# A minibinder against a Chitinophaga DUF3253 protein

Target, a DUF3253 domain-containing protein from Chitinophaga: MHQNSIISKQIISTVTQRGPDKSTCPSEIARMLFADNWRDYMQQVRDVAIDLQKKGLIIITQKGLPVDINDFKGPIRIKLQNKL

Starting binder, 85 residues: NKNYTPEEFDKLFDKFKENIEDFLYYVFMNEKKSLEKAIKDYKQTLKDVEEMRKNEELLSPQDKKDLKTLEELLKEAKEILEKLQ

Predicted structure:
Amino acid sequence: MHQNSIISKQIISTVTQRGPDKSTCPSEIARMLFADNWRDYMQQVRDVAIDLQKKGLIIITQKGLPVDINDFKGPIRIKLQNKL
Amino acid sequence: NKNYTPEEFDKLFDKFKENIEDFLYYVFMNEKKSLEKAIKDYKQTLKDVEEMRKNEELLSPQDKKDLKTLEELLKEAKEILEKLQ
Repeated sequence: MHQNSIISKQIISTVTQRGPDKSTCPSEIARMLFADNWRDYMQQVRDVAIDLQKKGLIIITQKGLPVDINDFKGPIRIKLQNKL
Repeated sequence: NKNYTPEEFDKLFDKFKENIEDFLYYVFMNEKKSLEKAIKDYKQTLKDVEEMRKNEELLSPQDKKDLKTLEELLKEAKEILEKLQ
């Protein structure tokens, strides 16, 4: 639970710093927080990003298009939700 | 391509960063075919960034900072690639 809060805050801080036209990705967040252990946390970061999209704070994209958060595979990008 | 407009550099920066990040994803997934393709794209990105460095005096201060960011990411990815052999 505490670890998900740290991940959530790092995602929000990173996309906010980058602005609405730029993005981050799970591997960048995992490396920032967990350094050499980043692979072990990749799925957790992806799961936290899904929760953040459900809350309307970020958008998960692939090839510039929003994903179906219930059924996606492959590399993703995370960016700030533009509508707010 | 020795002289980049700011728009051209931004597009190349995004493409190079995406290639490196896709490589790291496929390392995480450990899928052989996808990783082989991603390694090839990583190696091409490394060549392109090295060429950009050769002409760094033609880059803005911000583009130089972005180029350094790409070089640091490439170095980190290289270390991961070396562990995969």

The target site combines charged residues (Arg18, Lys22, Glu28, Arg31, Arg77) with nonpolar surfaces at Trp38, Met42 and the Gly74–Pro75 loop. The binder meets it mainly through helix 1. All structures and outcomes here are computed predictions, and real binding may differ. Each trial alters the current lead, initially the starting binder.

## The charged stretch of helix 1

Trial 1 combines Lys17Asp and Glu21Asn. Binder Lys17 pairs with target Glu28 near Arg18, while binder Glu21 rests on Cys25 and pairs with Arg77. The modelled interface deteriorates, and the binder has no reliable placement. Removing these salt bridges and bringing an acid near Glu28 could both contribute.

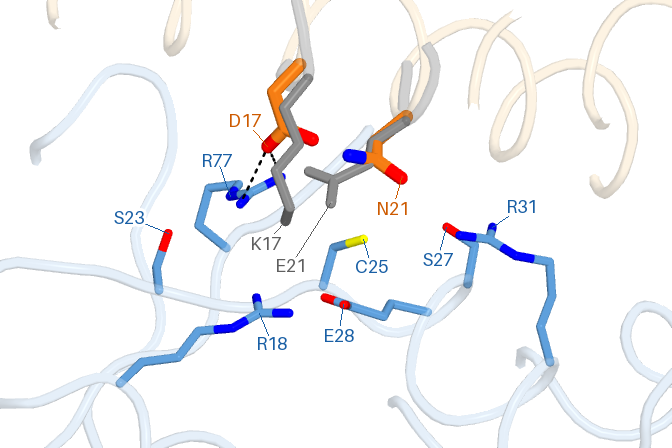
Lys17Asp and Glu21Asn near target Arg18, Glu28 and Arg77, with old side chains gray, new ones orange and target residues blue. Here and below, any dashes link polar atoms that lie close in one sampled model; the discussion ignores those that don't recur across predictions.

Trial 2, Asp14Tyr, replaces an acid that pairs with target Lys22. It comes out behind in the prediction, with uncertain docking. A bulky neutral ring probably suits that lysine less well than a carboxylate.

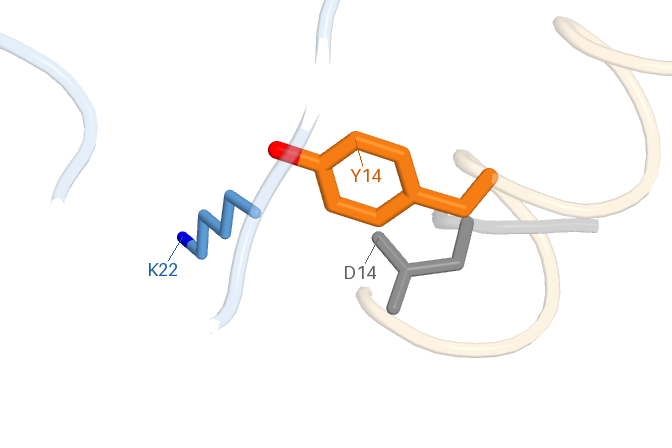
Asp14Tyr beside target Lys22.

## Around Trp38 and the Gly74–Pro75 loop

Trial 3 makes Phe28Met and Ile80Val. Binder Phe28 lies against target Trp38, Arg39 and Met42, and Ile80 also touches Trp38. The modelled interface worsens and no dependable arrangement emerges. Either substitution could thin the packing around the tryptophan.

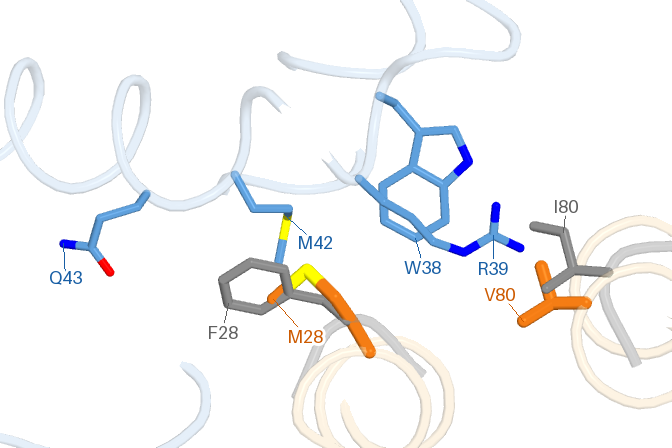
Phe28Met and Ile80Val with target Trp38, Arg39 and Met42.

Trial 4 revisits those Trp38 neighbours with Phe28Leu and Ile80Val. This pair falls behind in the prediction, again without settled docking. The shared valine is a suspect, but is never tested alone.

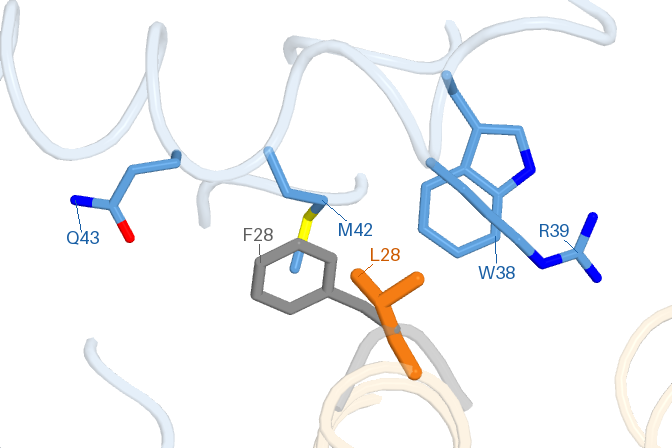
Phe28Leu with target Trp38, Arg39 and Met42.

Trial 5 joins Tyr26His with Leu73Ile. Binder Tyr26 leans on target Pro75, and Leu73 grazes Arg31. The modelled interface deteriorates, leaving the binder's position unclear. Histidine may cover proline less well, or β-branched isoleucine may disturb helix 3.

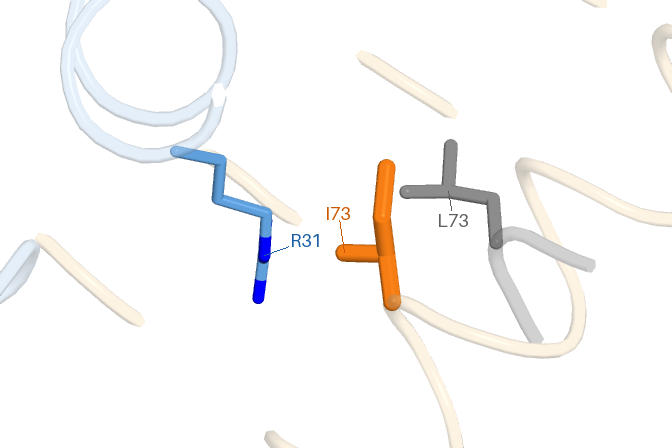
Leu73Ile near target Arg31.

Trial 6 combines Asp14Glu, Lys17Tyr and Tyr25Leu. Binder Asp14 and Lys17 pair with target Lys22 and Glu28; Tyr25 covers Gly74 and Pro75 and hydrogen-bonds to the Gly74 backbone. The variant comes out behind in the prediction and cannot be placed reliably. Losing the lysine's charge or the tyrosine's ring might be responsible.

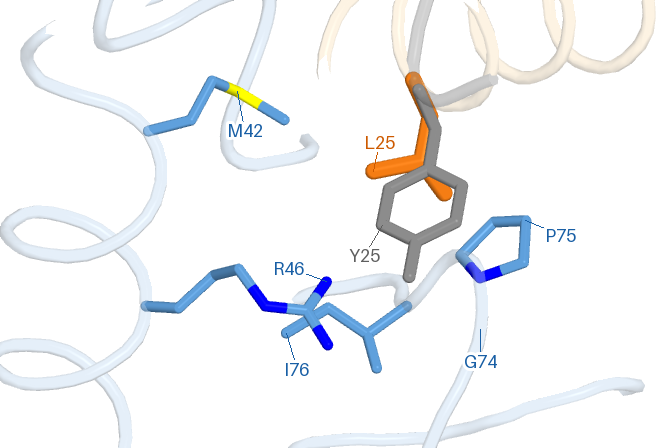
Tyr25Leu, overlaid on the earlier pose, near target Met42, Gly74 and Pro75.

## Beside Arg77

Trial 7, Asn19Asp, changes a binder residue with no consistent target contact. The modelled interface improves, making this the current lead. Asp19 only brushes target Arg77, but the binder shifts: its Asp14 settles against Lys22, and its Tyr25 and Met29 reach Met42. Binder Glu21 gives up its salt bridge to Arg77, and Leu24 leaves Ser27 and Trp38. Extra negative charge plausibly suits this arginine-rich surface.

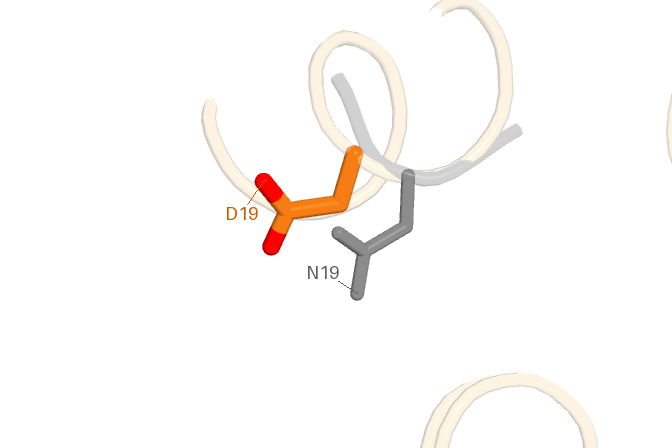
Asn19Asp, with no target residue close enough to draw.

Trial 8 is Glu21Gln. Binder Glu21 touches target Cys25 and now pairs with Arg31. The prediction puts the variant behind. Gln21 keeps Cys25, contacts Arg77 and hydrogen-bonds to Glu28 and Arg77, but these neutral interactions apparently do not replace the salt bridge.

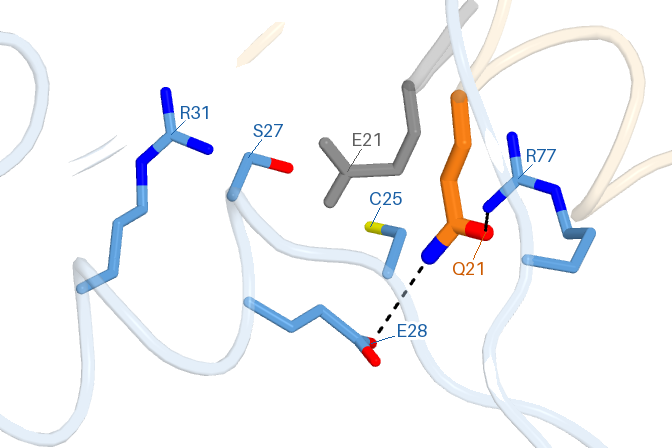
Glu21Gln among target Cys25, Glu28, Arg31 and Arg77.

## Both ends of helix 1, and helix 2

Trial 9 brings together Asp14Glu, Phe28Leu and Lys32Ile. Binder Asp14 pairs with target Lys22, Phe28 touches Trp38 and Arg39, and loop residue Lys32 has no regular partner. The combination comes out ahead in the prediction and becomes the current lead.

Glu14 lies against Lys22 without the salt bridge and hydrogen-bonds to the target's Ser23 backbone. Leu28 touches Trp38 and makes a backbone hydrogen bond with Arg39, while Ile32 stays uninvolved. Binder Met29 gains Trp38 and Arg39, though Lys17 loses its pairing with Glu28. The smaller leucine may let the methionine settle in, but no substitution can be credited individually. Leucine at 28 and glutamate at 14 are evidently tolerated in this setting.

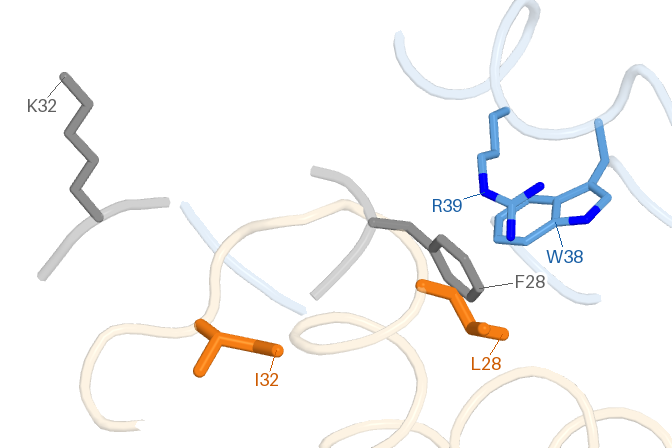
Phe28Leu and Lys32Ile with target Trp38 and Arg39.

Trial 10 makes Asp10Asn and Glu56Tyr. Binder Asp10 forms a salt bridge with target Lys22; Glu56, on helix 2, has no lasting contact. The modelled interface improves, and both substitutions carry forward. Neither new residue engages the target steadily. Binder Lys17 recovers its pairing with Glu28, and Glu21 loses a hydrogen bond to Ser27. The contacts do not clearly explain the gain.

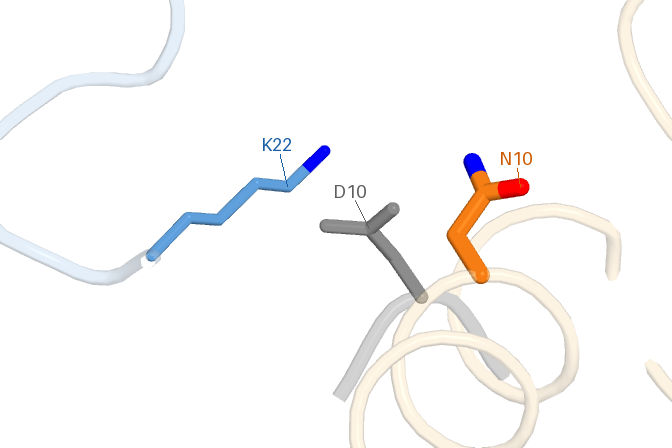
Asp10Asn near target Lys22.

Trial 11, Glu57Ser, alters another helix 2 residue without a steady target partner. It lands far behind in the prediction, with no trustworthy docking. Contacts offer no explanation, though serine's low helix propensity might unsettle the fold.

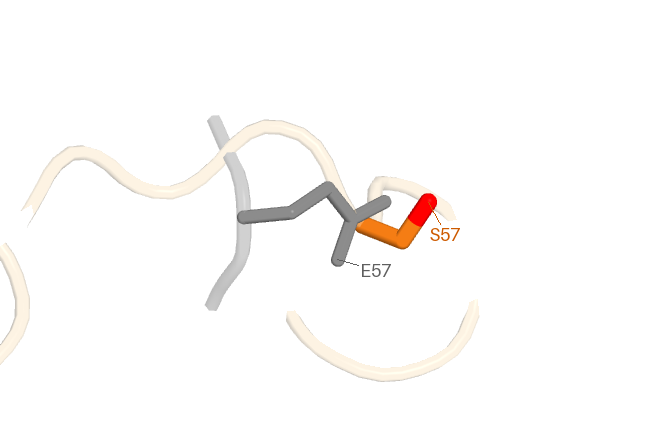
Glu57Ser, overlaid on the earlier pose, with no target residue near enough to show.

## The middle of helix 1, and helix 3

Trial 12 combines Lys17His and Asp19Gln. Binder Lys17 pairs with target Glu28 near Arg18, and Asp19 skims Arg77. The modelled interface deteriorates sharply. His17 just reaches Arg18, Gln19 holds no contact, and the binder moves. Its Asp63, Asp66 and Glu76 pair with target Lys22, Arg18 and Arg31 respectively, while Glu21 loses Arg31 and Met29 loses Arg39. The new helix 3 salt bridges seemingly cannot compensate for a disrupted helix 1.

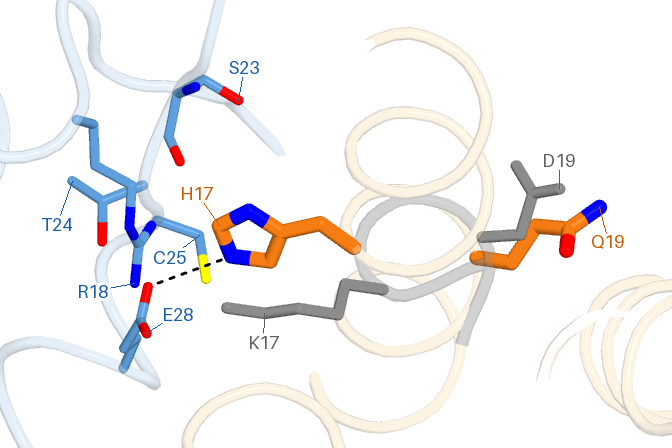
Lys17His and Asp19Gln near target Arg18 and Glu28.

Trial 13, Tyr25Asp, replaces the binder ring resting on target Met42, Gly74 and Pro75. The prediction puts it far behind and finds no convincing placement. A short, charged side chain probably cannot cover this nonpolar patch and is costly to bury.

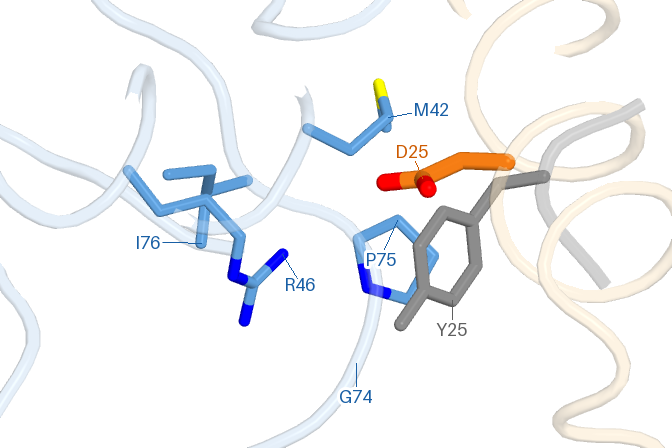
Tyr25Asp near target Met42, Gly74 and Pro75.

Trial 14 makes Glu21Gln, Thr45Ser and Pro61Glu. Binder Glu21 contacts target Cys25 and Arg31; Thr45 in helix 2 and Pro61 in helix 3 have no stable partners. The modelled interface becomes much worse, and docking is unresolved. Glu21Gln was already unfavorable alone, but the others may contribute.

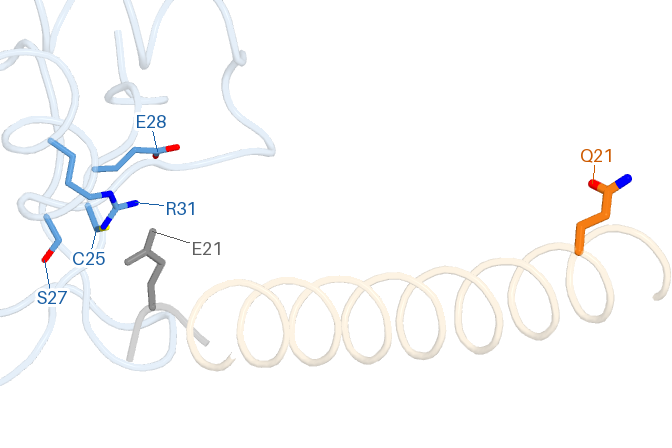
Glu21Gln, overlaid on the earlier pose, among target Cys25, Glu28 and Arg31.

Trial 15, Glu18Asp, shortens a binder residue that hydrogen-bonds to target Ser23, lies along Arg77 and makes a backbone hydrogen bond with it. The variant comes out far behind in the prediction, lacking a clear orientation. Since the charge is unchanged, reach is the likely issue.

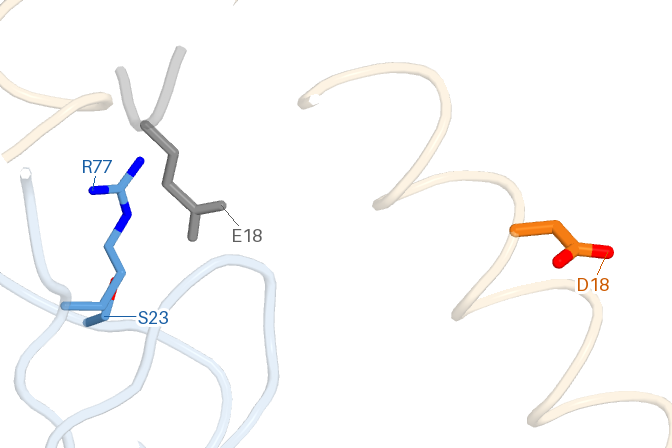
Glu18Asp, overlaid on the earlier pose, with target Ser23 and Arg77.

Trial 16 tests Pro61Glu alone, at a binder position with no persistent target contact. The modelled interface deteriorates greatly, and placement is unreliable. Contacts do not explain this; proline may help define the start of helix 3. This substitution could therefore account for trial 14 by itself.

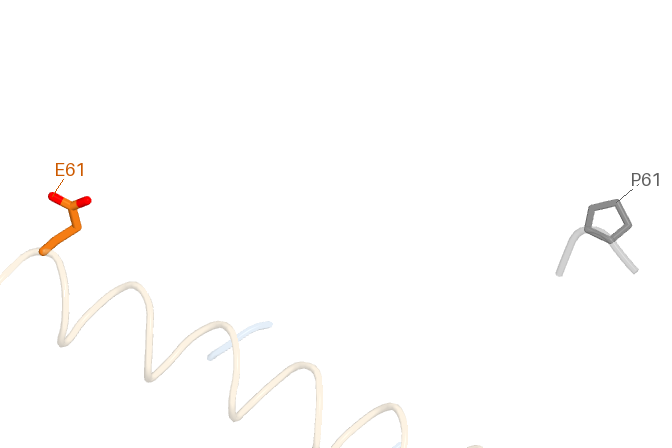
Pro61Glu, overlaid on the earlier pose, with no target residue in drawing range.

## The whole interface

The best design comes from trial 10 and carries Asp10Asn, Asp14Glu, Asn19Asp, Phe28Leu, Lys32Ile and Glu56Tyr. It comes out far ahead of the start in the prediction, with a confidently modelled interface.

Final binder: NKNYTPEEFNKLFEKFKEDIEDFLYYVLMNEIKSLEKAIKDYKQTLKDVEEMRKNYELLSPQDKKDLKTLEELLKEAKEILEKLQ

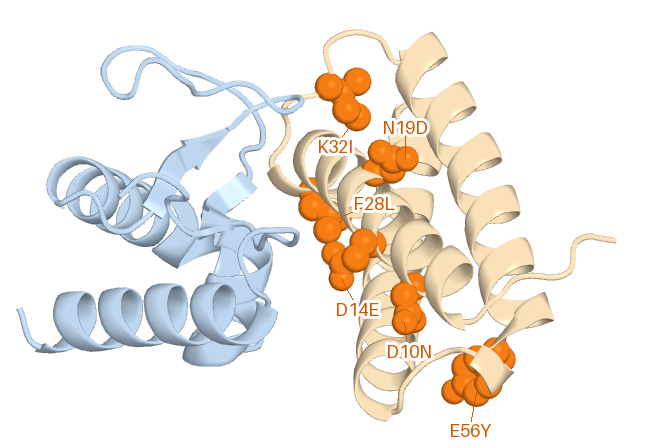
The final complex, with the target pale blue, the binder pale orange and side chains that differ from the start as orange spheres.

The predictions favor a helix with a charged stretch followed by a hydrophobic one. In the charged stretch, binder Glu18 reaches target Ser23 and Arg77, Glu21 pairs with Arg31, and Asp22 pairs with Arg77, with Asp19 nearby. Binder Glu14 rests on target Lys22, and Lys17 complements Glu28, although position 17 is never varied alone.

In the hydrophobic stretch, the favored arrangement puts binder Tyr25 over target Met42, Gly74 and Pro75, Tyr26 on Pro75, and Leu28 and Met29 against Trp38. From helix 3, binder Leu73 meets target Arg31 and Glu76 pairs with Arg39.

The predictions argue against shortening binder Glu18, neutralizing Glu21, placing tyrosine at 14 or putting aspartate at 25. They also favor keeping binder Glu57 and Pro61, even though neither steadily touches the target.